The target was a DinB family protein from Bacillaceae.

Target sequence: MNGTQAEKLMTEWLEHRKVLEALLNTIVDDEHIDFKPWDGAMSLGELALHMAGWNDVFVSMVKTEVFSPPDIPKCETMEDLRKSVKNFTEKTKAAFEIIADTELEAENTASHPKLKGTKNNYLAAMYDHEIHNKG

Starting minibinder sequence: SSFRSLVLLNFYYNFLKNFVELFIIIEALKVGDDEEAREELKEKLEEFDEKFEEIQKSGGSKEEKKEAVEDLFEEFGSSFEQVKSIFESIFNN

Co-folded model of the target and the binder:
């Protein structure tokens, strides 16, 4: 792997994504998809798809400059869930692979009105996400 | 550091934080209906959140904070026996 910033982050992300995939392989009962550890928590399926889908949105936004919720598939079996997570893994890898270091090092990319709106939406979502996680 | 670099860094932090929730769900499946054990897992999540906040509020470079978060995540993940072996197979090579 070349030492580009995007490639380094992709490598680190993929190592953690392999942990998610390995954990899902240890769960055999389809009923566990809807399991919640306590009232108000995400279920197993919701959390896995939340992680995978939002990973794709955030990485893709670097190039597309579009911030919108991911398309989350419905998964009724653990096999469907594992396959969906793996599909998201391949999509997110592809999104990382098209990011150039010059795009990450650019200093004045925010002059375009659409990019400014996307940046503000991203920052608002990061703040809201942190508040919810603490709550 | 550009906006795009910030996007990727915050993506990585949020991804790691969601993994703590995942570890908690996996352990909760093992303990089943044991309410005391589930409460202990919830307390572990709260402890992680507190340490995570301390790292984010501390002095230090972005690189130092990134390393501290990764160490916290690895330490937390290693405290769960099922997850520990997966961690070791992926991260120690």
């Amino acid at each position: 792997m070349n030492g580009t910033q995007a490639e380094k982050l992709m490598t680190e992300w993929l190592e953690h994504r392999k942990v998610l995939e390995a954990l899902l392989n240890t769960i055999v009962d389809d009923e566990h998809i809807d399991f919640k550890p306590w009232d108000g928590a995400m279920s197993l399926g919701e959390l896995a798809l939340h992680m995978a889908g939002w990973n794709d949105v955030f990485v893709s936004m670097v190039k597309t400059e579009v911030f919108s919720p991911p398309d989350i598939p419905k998964c009724e079996t653990m096999e469907d869930l594992r396959k969906s997570v793996k599909n998201f893994t391949e999509k997110t890898k592809a999104a990382f692979e098209i990011i150039a270091d010059t795009e990450l090092e650019a200093e004045n990319t925010a002059s375009h009105p659409k990019l400014k709106g996307t940046k503000n939406n991203y920052l608002a979502a990061m703040y809201d996400h942190e508040i919810h996680n603490k709550g | 550091s550009s906006f795009r670099s910030l996007v990727l860094l915050n993506f990585y932090y949020n991804f790691l934080k969601n993994f703590v929730e995942l570890f908690i769900i996996i352990e909760a499946l093992k303990v089943g209906d044991d309410e005391e054990a589930r409460e202990e897992l919830k307390e572990k999540l709260e402890e992680f959140d507190e340490k995570f906040e301390e790292i984010q509020k501390s002095g230090g470079s972005k690189e130092e904070k990134k390393e501290a978060v990764e160490d916290l995540f690895e330490e937390f993940g290693s405290s769960f026996e099922q997850v520990k072996s997966i961690f070791e197979s992926i991260f120690n090579n």

All structures and binding outcomes described here were computed by structure prediction, not measured at the bench.

## Design 1: position 28

The binder substitution A28F was predicted to bind much more weakly than the starting design. In the binder's first helix, A28 had rested against target F35 and P37, whereas the variant could not be placed reliably. A phenyl ring was probably too large for the space beside this target loop.

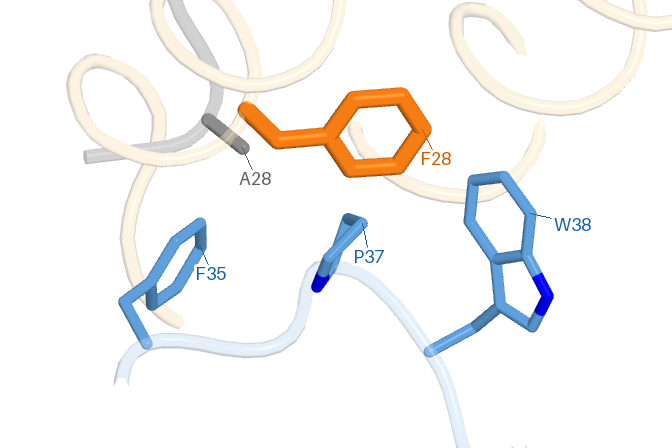
A28F beside target F35, P37 and W38, with the old side chain gray, the new one orange and target residues blue. Only one of the repeated predictions is pictured each time, with dashes for its possible hydrogen bonds; the text follows the consensus of the predictions, so the two can differ.

## Design 2: position 25

With I25K, predicted affinity was far lower than at the start. Binder I25 had lain among target F35, P37, L44 and L47. Lysine kept only P37 and added a hydrogen bond to the target's M42 backbone, plausibly poor compensation for bringing a charge into nonpolar surroundings.

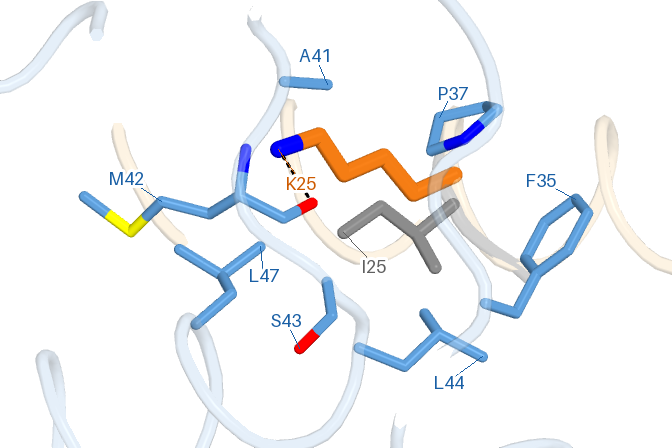
I25K among target F35, P37, M42, L44 and L47.

## Design 3: aromatic and aliphatic positions

F3Y+F15E+L16E+F73I left predicted affinity about the same, and the starting design was retained. Binder F3 had contacted target L115, K119 and Y122, while L16 and F73 had met target H16. None of their replacements held a consistent contact. Binder F15 had lain against target W13, H16, M51 and N55, but glutamate only grazed the last two. The binder also moved, and the contacts did not explain why these losses were tolerated.

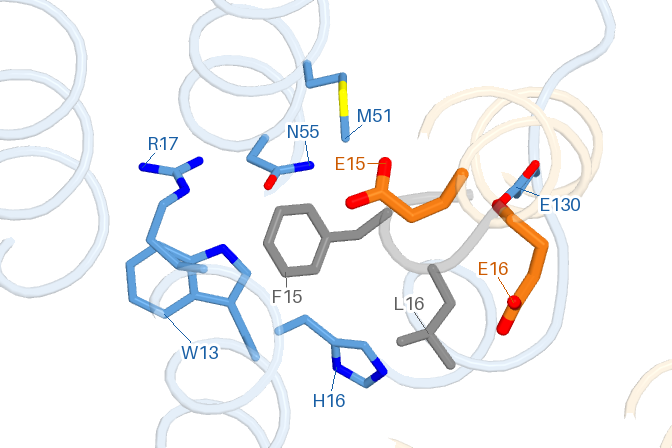
F15E and L16E near target W13, H16, M51 and N55.

## Design 4: three helices

L6Y+N10L+L45V+I90Q was expected to be a much weaker binder than the starting design. Binder Y6 and L10 both settled against target L123, with position 10 giving up target M126. Binder V45 still reached target W38. In the fourth helix, glutamine lost the hold that I90 had on target K18 and V19. Reduced nonpolar contact there may have mattered, but no substitution was isolated.

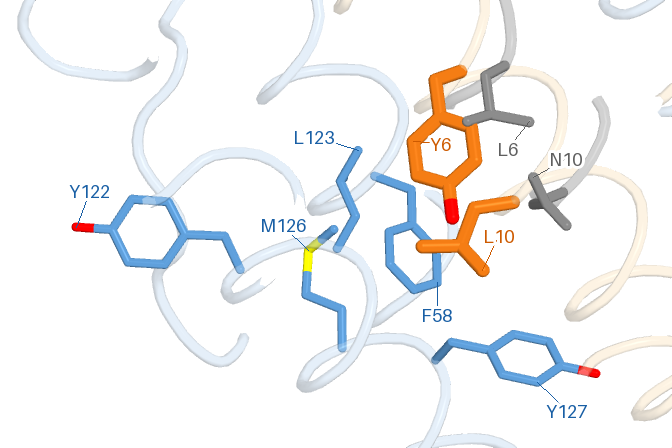
N10L and L6Y near target Y122, L123 and M126.

## Design 5: position 4

R4D lowered predicted affinity relative to the start. Binder R4 had formed a salt bridge with target E65, hydrogen-bonded to the V62 backbone and leaned on V62, E103 and L104. Aspartate kept none of this, and the binder shifted, pulling its F3 away from target K119 and Y122. A short, negative side chain appeared ill suited to this acidic neighbourhood.

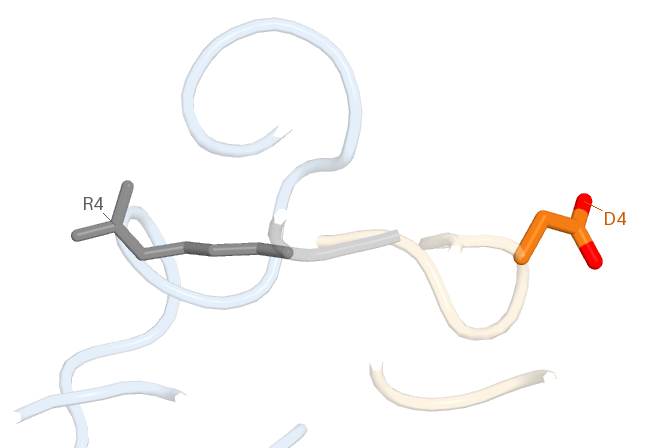
R4D with the old binder laid onto the new pose, no target residue being close enough to draw.

## Design 6: positions 3 and 42

F3Y+K42M was predicted to bind far more weakly than the starting design. Binder F3 had met target L115, K119 and Y122, and binder K42 had lain against target W38, but the variant yielded no dependable complex. F3Y had been tolerated in design 3, which cast suspicion on K42M, although the different accompanying substitutions left the cause uncertain.

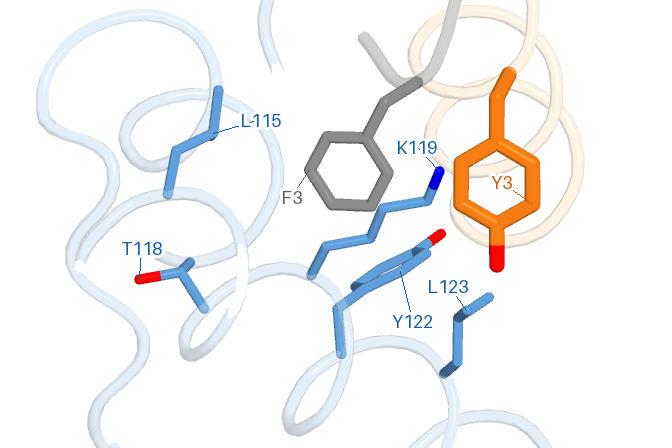
F3Y near target L115, K119 and Y122, with the variant laid onto the earlier design's pose.

## Design 7: positions 5 and 86

Predicted affinity was essentially unchanged by S5A+I86V, so the starting design stayed. Alanine could not make the hydrogen bond from binder S5 to the target's L104 backbone. The shorter V86 kept target V19 but lost A22 and L23. These contacts therefore seemed dispensable.

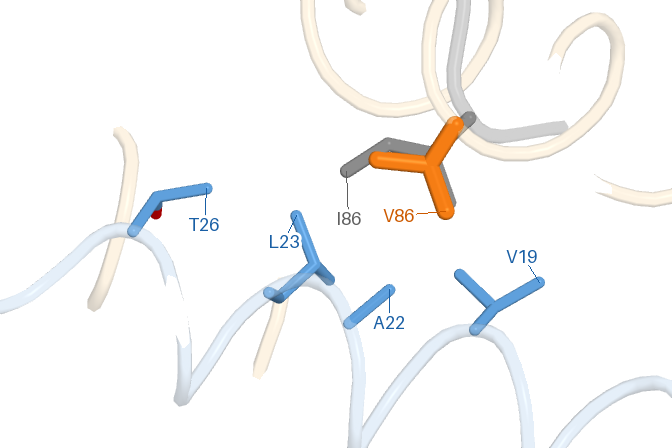
I86V beside target V19, A22 and L23.

## Design 8: positions 25 and 70

I25S+E70K was predicted to bind more tightly and became the best design so far. Binder E70, in the third helix, had sat close to target E12; lysine removed that like-charge pairing while making little contact itself. Serine at 25 retained only target P37, but binder L22 gained target A48 and binder I26 gained target L44. Unlike the lysine of design 2, a small neutral residue may have let its neighbours settle closer. Either substitution could have supplied the benefit.

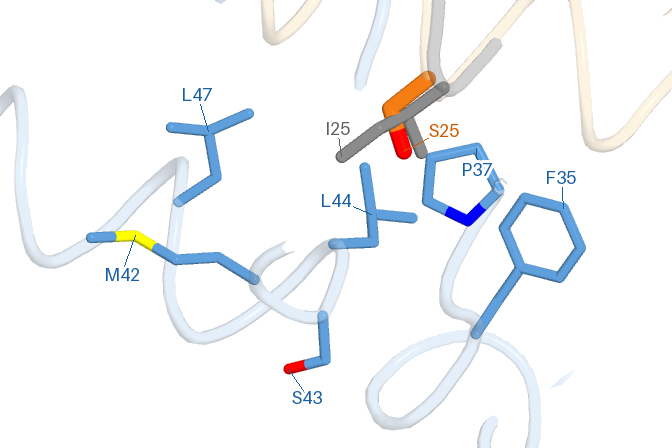
I25S among target F35, P37, L44 and L47.

## Design 9: positions 10 and 29

Against design 8, N10V+L29Q had much lower predicted affinity. Binder V10 kept target M126 and added L123. Binder Q29 stayed against target H32 and F35 and hydrogen-bonded to H32, but lost leucine's contact with I27. The binder moved, and its F11 and Y12 left target L9. As in design 4, a nonpolar replacement for N10 accompanied a large predicted loss, though neither design tested it alone.

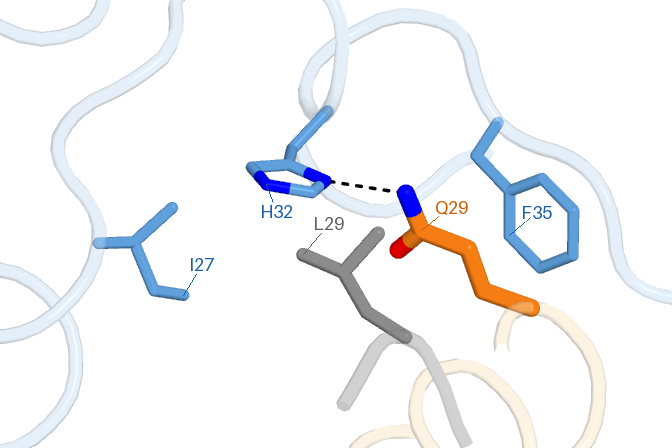
L29Q beside target I27, H32 and F35.

## Design 10: position 87

Adding F87Y to design 8 gave higher predicted affinity, making this the best design so far. The ring in the binder's fourth helix remained against target H16 and V19, and its new hydroxyl hydrogen-bonded to H16. Tyrosine probably suited this partly polar surface because it offered a polar partner without sacrificing the ring.

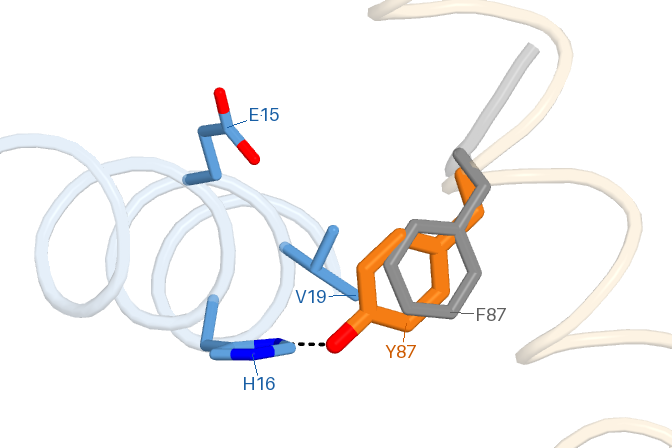
F87Y beside target E15, H16 and V19.

## Design 11: position 8

L8M was expected to be a weaker binder than design 10. Both binder side chains contacted target L9 and V62, but methionine exchanged L104 for F96. Farther away, the salt bridge between binder E21 and target K134 disappeared. Branched leucine may have fitted this hydrophobic patch better than flexible methionine.

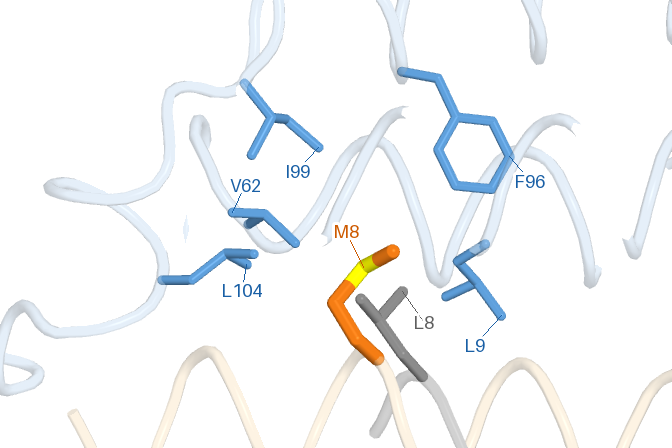
L8M among target L9, V62, F96 and L104.

## Design 12: positions 15 and 17

F15E+K17R was predicted to bind more weakly than design 10. Binder E15 kept target H16 and hydrogen-bonded to N55, but lost the ring's contacts with W13 and M51. Binder R17, like the lysine before it, scarcely reached the target. Losing aromatic surface was a plausible cost, yet design 3 had tolerated F15E, so any such cost depended on context.

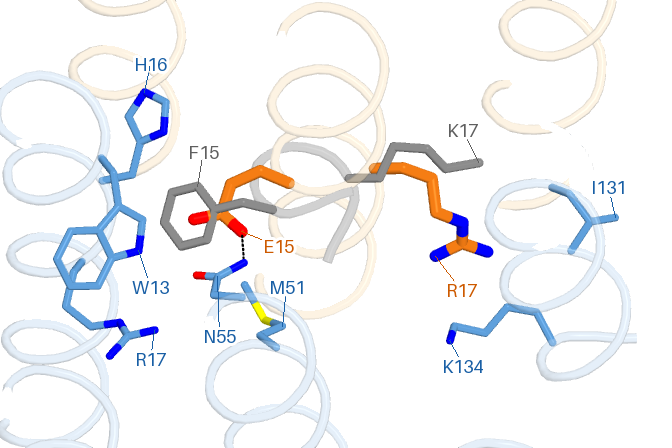
F15E and K17R near target W13, H16, M51, N55 and K134.

## Design 13: first and fourth helices

Predicted affinity was higher for L22I+V83Y+I86L+F91Q, which replaced design 10 as the best design so far. Binder I22 kept target L20 and L47 and added M51. Binder V83 had only brushed target L23, whereas tyrosine lay against target H16 and hydrogen-bonded to it. Binder L86 retained target V19 and L23, while Q91 largely withdrew from target E15. Elsewhere, binder N10 and Y13 gained target I131, and binder N14 hydrogen-bonded to target N55. Better nonpolar fit and the new hydrogen bonds may both have helped, but credit could not be divided.

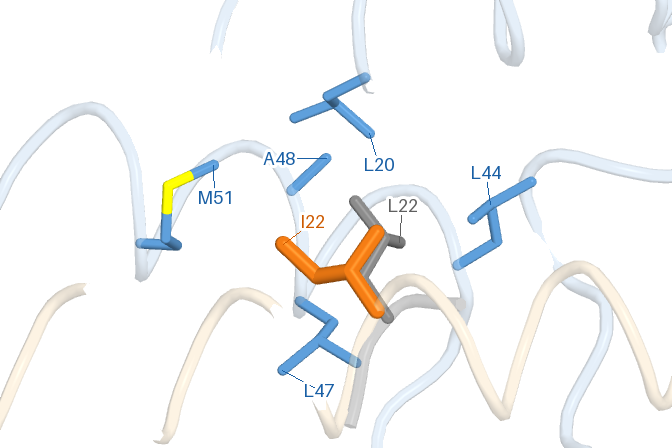
L22I among target L20, L47 and M51.

## Design 14: first and second helices

L6I+L29F+D49H+E53D had lower predicted affinity than design 13. Binder I6 lost leucine's contact with target L123, and F29 kept target H32 and F35 but not I27. Position 49 stayed off the target. Binder E53 had hydrogen-bonded to target H132, which the shorter aspartate no longer reached. Several small losses of fit may have accumulated.

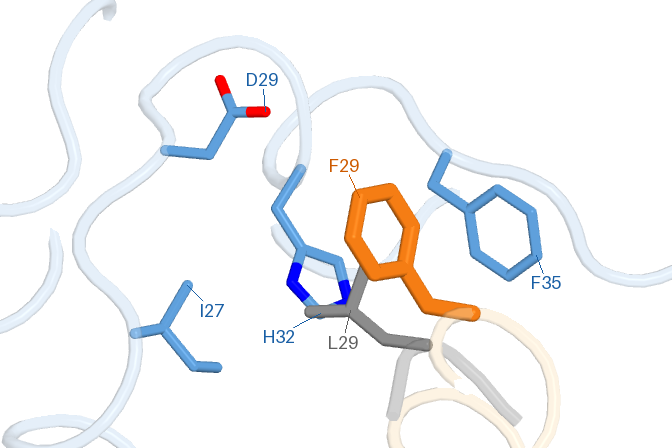
L29F beside target I27, H32 and F35.

## Design 15: positions 5, 11, 25 and 87

Compared with design 13, S5F+F11L+S25L+Y87L was expected to be a weaker binder. Binder F11 had nestled among target L9, W13, N55, F58, V59 and F96; leucine reached only N55, F58 and V59. Binder L87 lost target H16 and the hydrogen bond that tyrosine had by then formed with target E15. Binder F5 made only glancing contact, while L25 engaged target F35, P37 and L44. The binder shifted, and the loss of the rings at 11 and 87 plausibly outweighed the added contact.

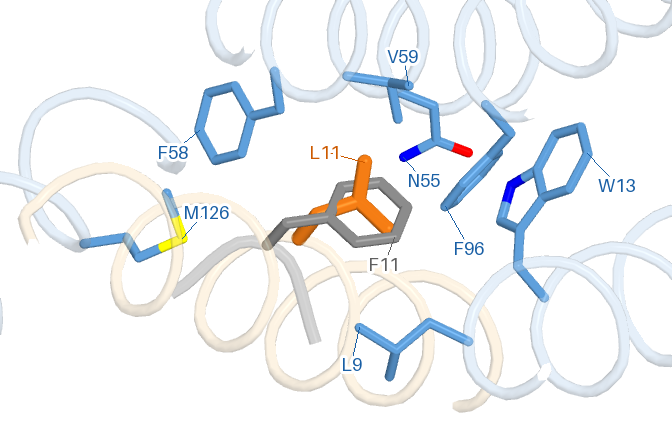
F11L among target L9, W13, N55, F58, V59 and F96.

## Design 16: positions 11, 21, 45 and 90

F11Q+E21M+L45Y+I90F was predicted to bind much more weakly than design 13. Binder Q11 retained only target F58 and V59. Binder M21 added target P37 and W38 to L47, Y45 stayed against target W38, and F90 exchanged target E15 for A22. A polar amide in the largely hydrophobic pocket of F11 was the likeliest liability, though it was not tested alone.

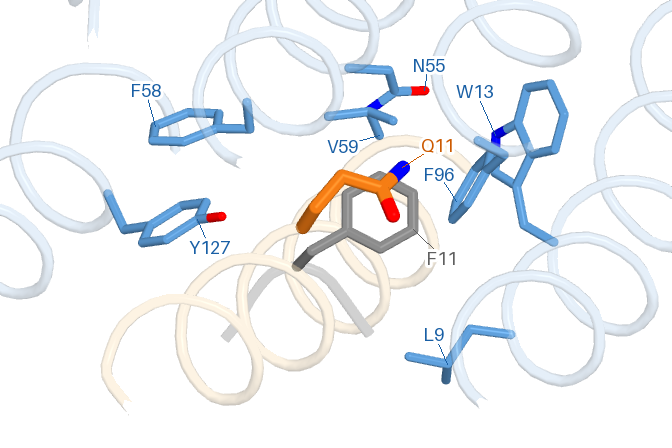
F11Q among target L9, W13, N55, F58, V59 and F96.

## What the predictions favored

Design 13 was the best overall and was predicted to bind far more tightly than the starting design. It carried L22I+I25S+E70K+V83Y+I86L+F87Y+F91Q.

Final sequence: SSFRSLVLLNFYYNFLKNFVEIFISIEALKVGDDEEAREELKEKLEEFDEKFEEIQKSGGSKEEKKEAVKDLFEEFGSSFEQYKSLYESIQNN

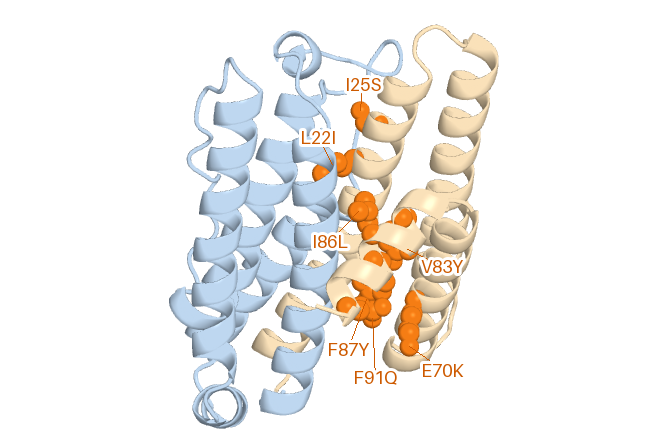
The whole final complex, with the target pale blue, the binder pale orange and side chains that differ from the start as orange spheres.

The binder's first helix carried most of the modelled interface. Single substitutions favored arginine at binder position 4 near the target's acidic residues, leucine at 8 against target L9 and V62, and small alanine at 28 beside target F35 and P37. Combined substitutions suggested keeping F11 in the pocket lined by target W13, F58 and F96, N10 beside target M126 and I131, and branched nonpolar residues at binder 22 and 29. In the fourth helix, the predictions favored tyrosine at 87 and, less certainly, at 83, offering rings and hydroxyls to the surface around target E15 and H16.

The predictions argued against aspartate at binder position 4, lysine at 25 and a bulky ring at 28. More tentatively, they disfavored a smaller or polar residue at binder 11 and a negative charge at 70, facing target E12.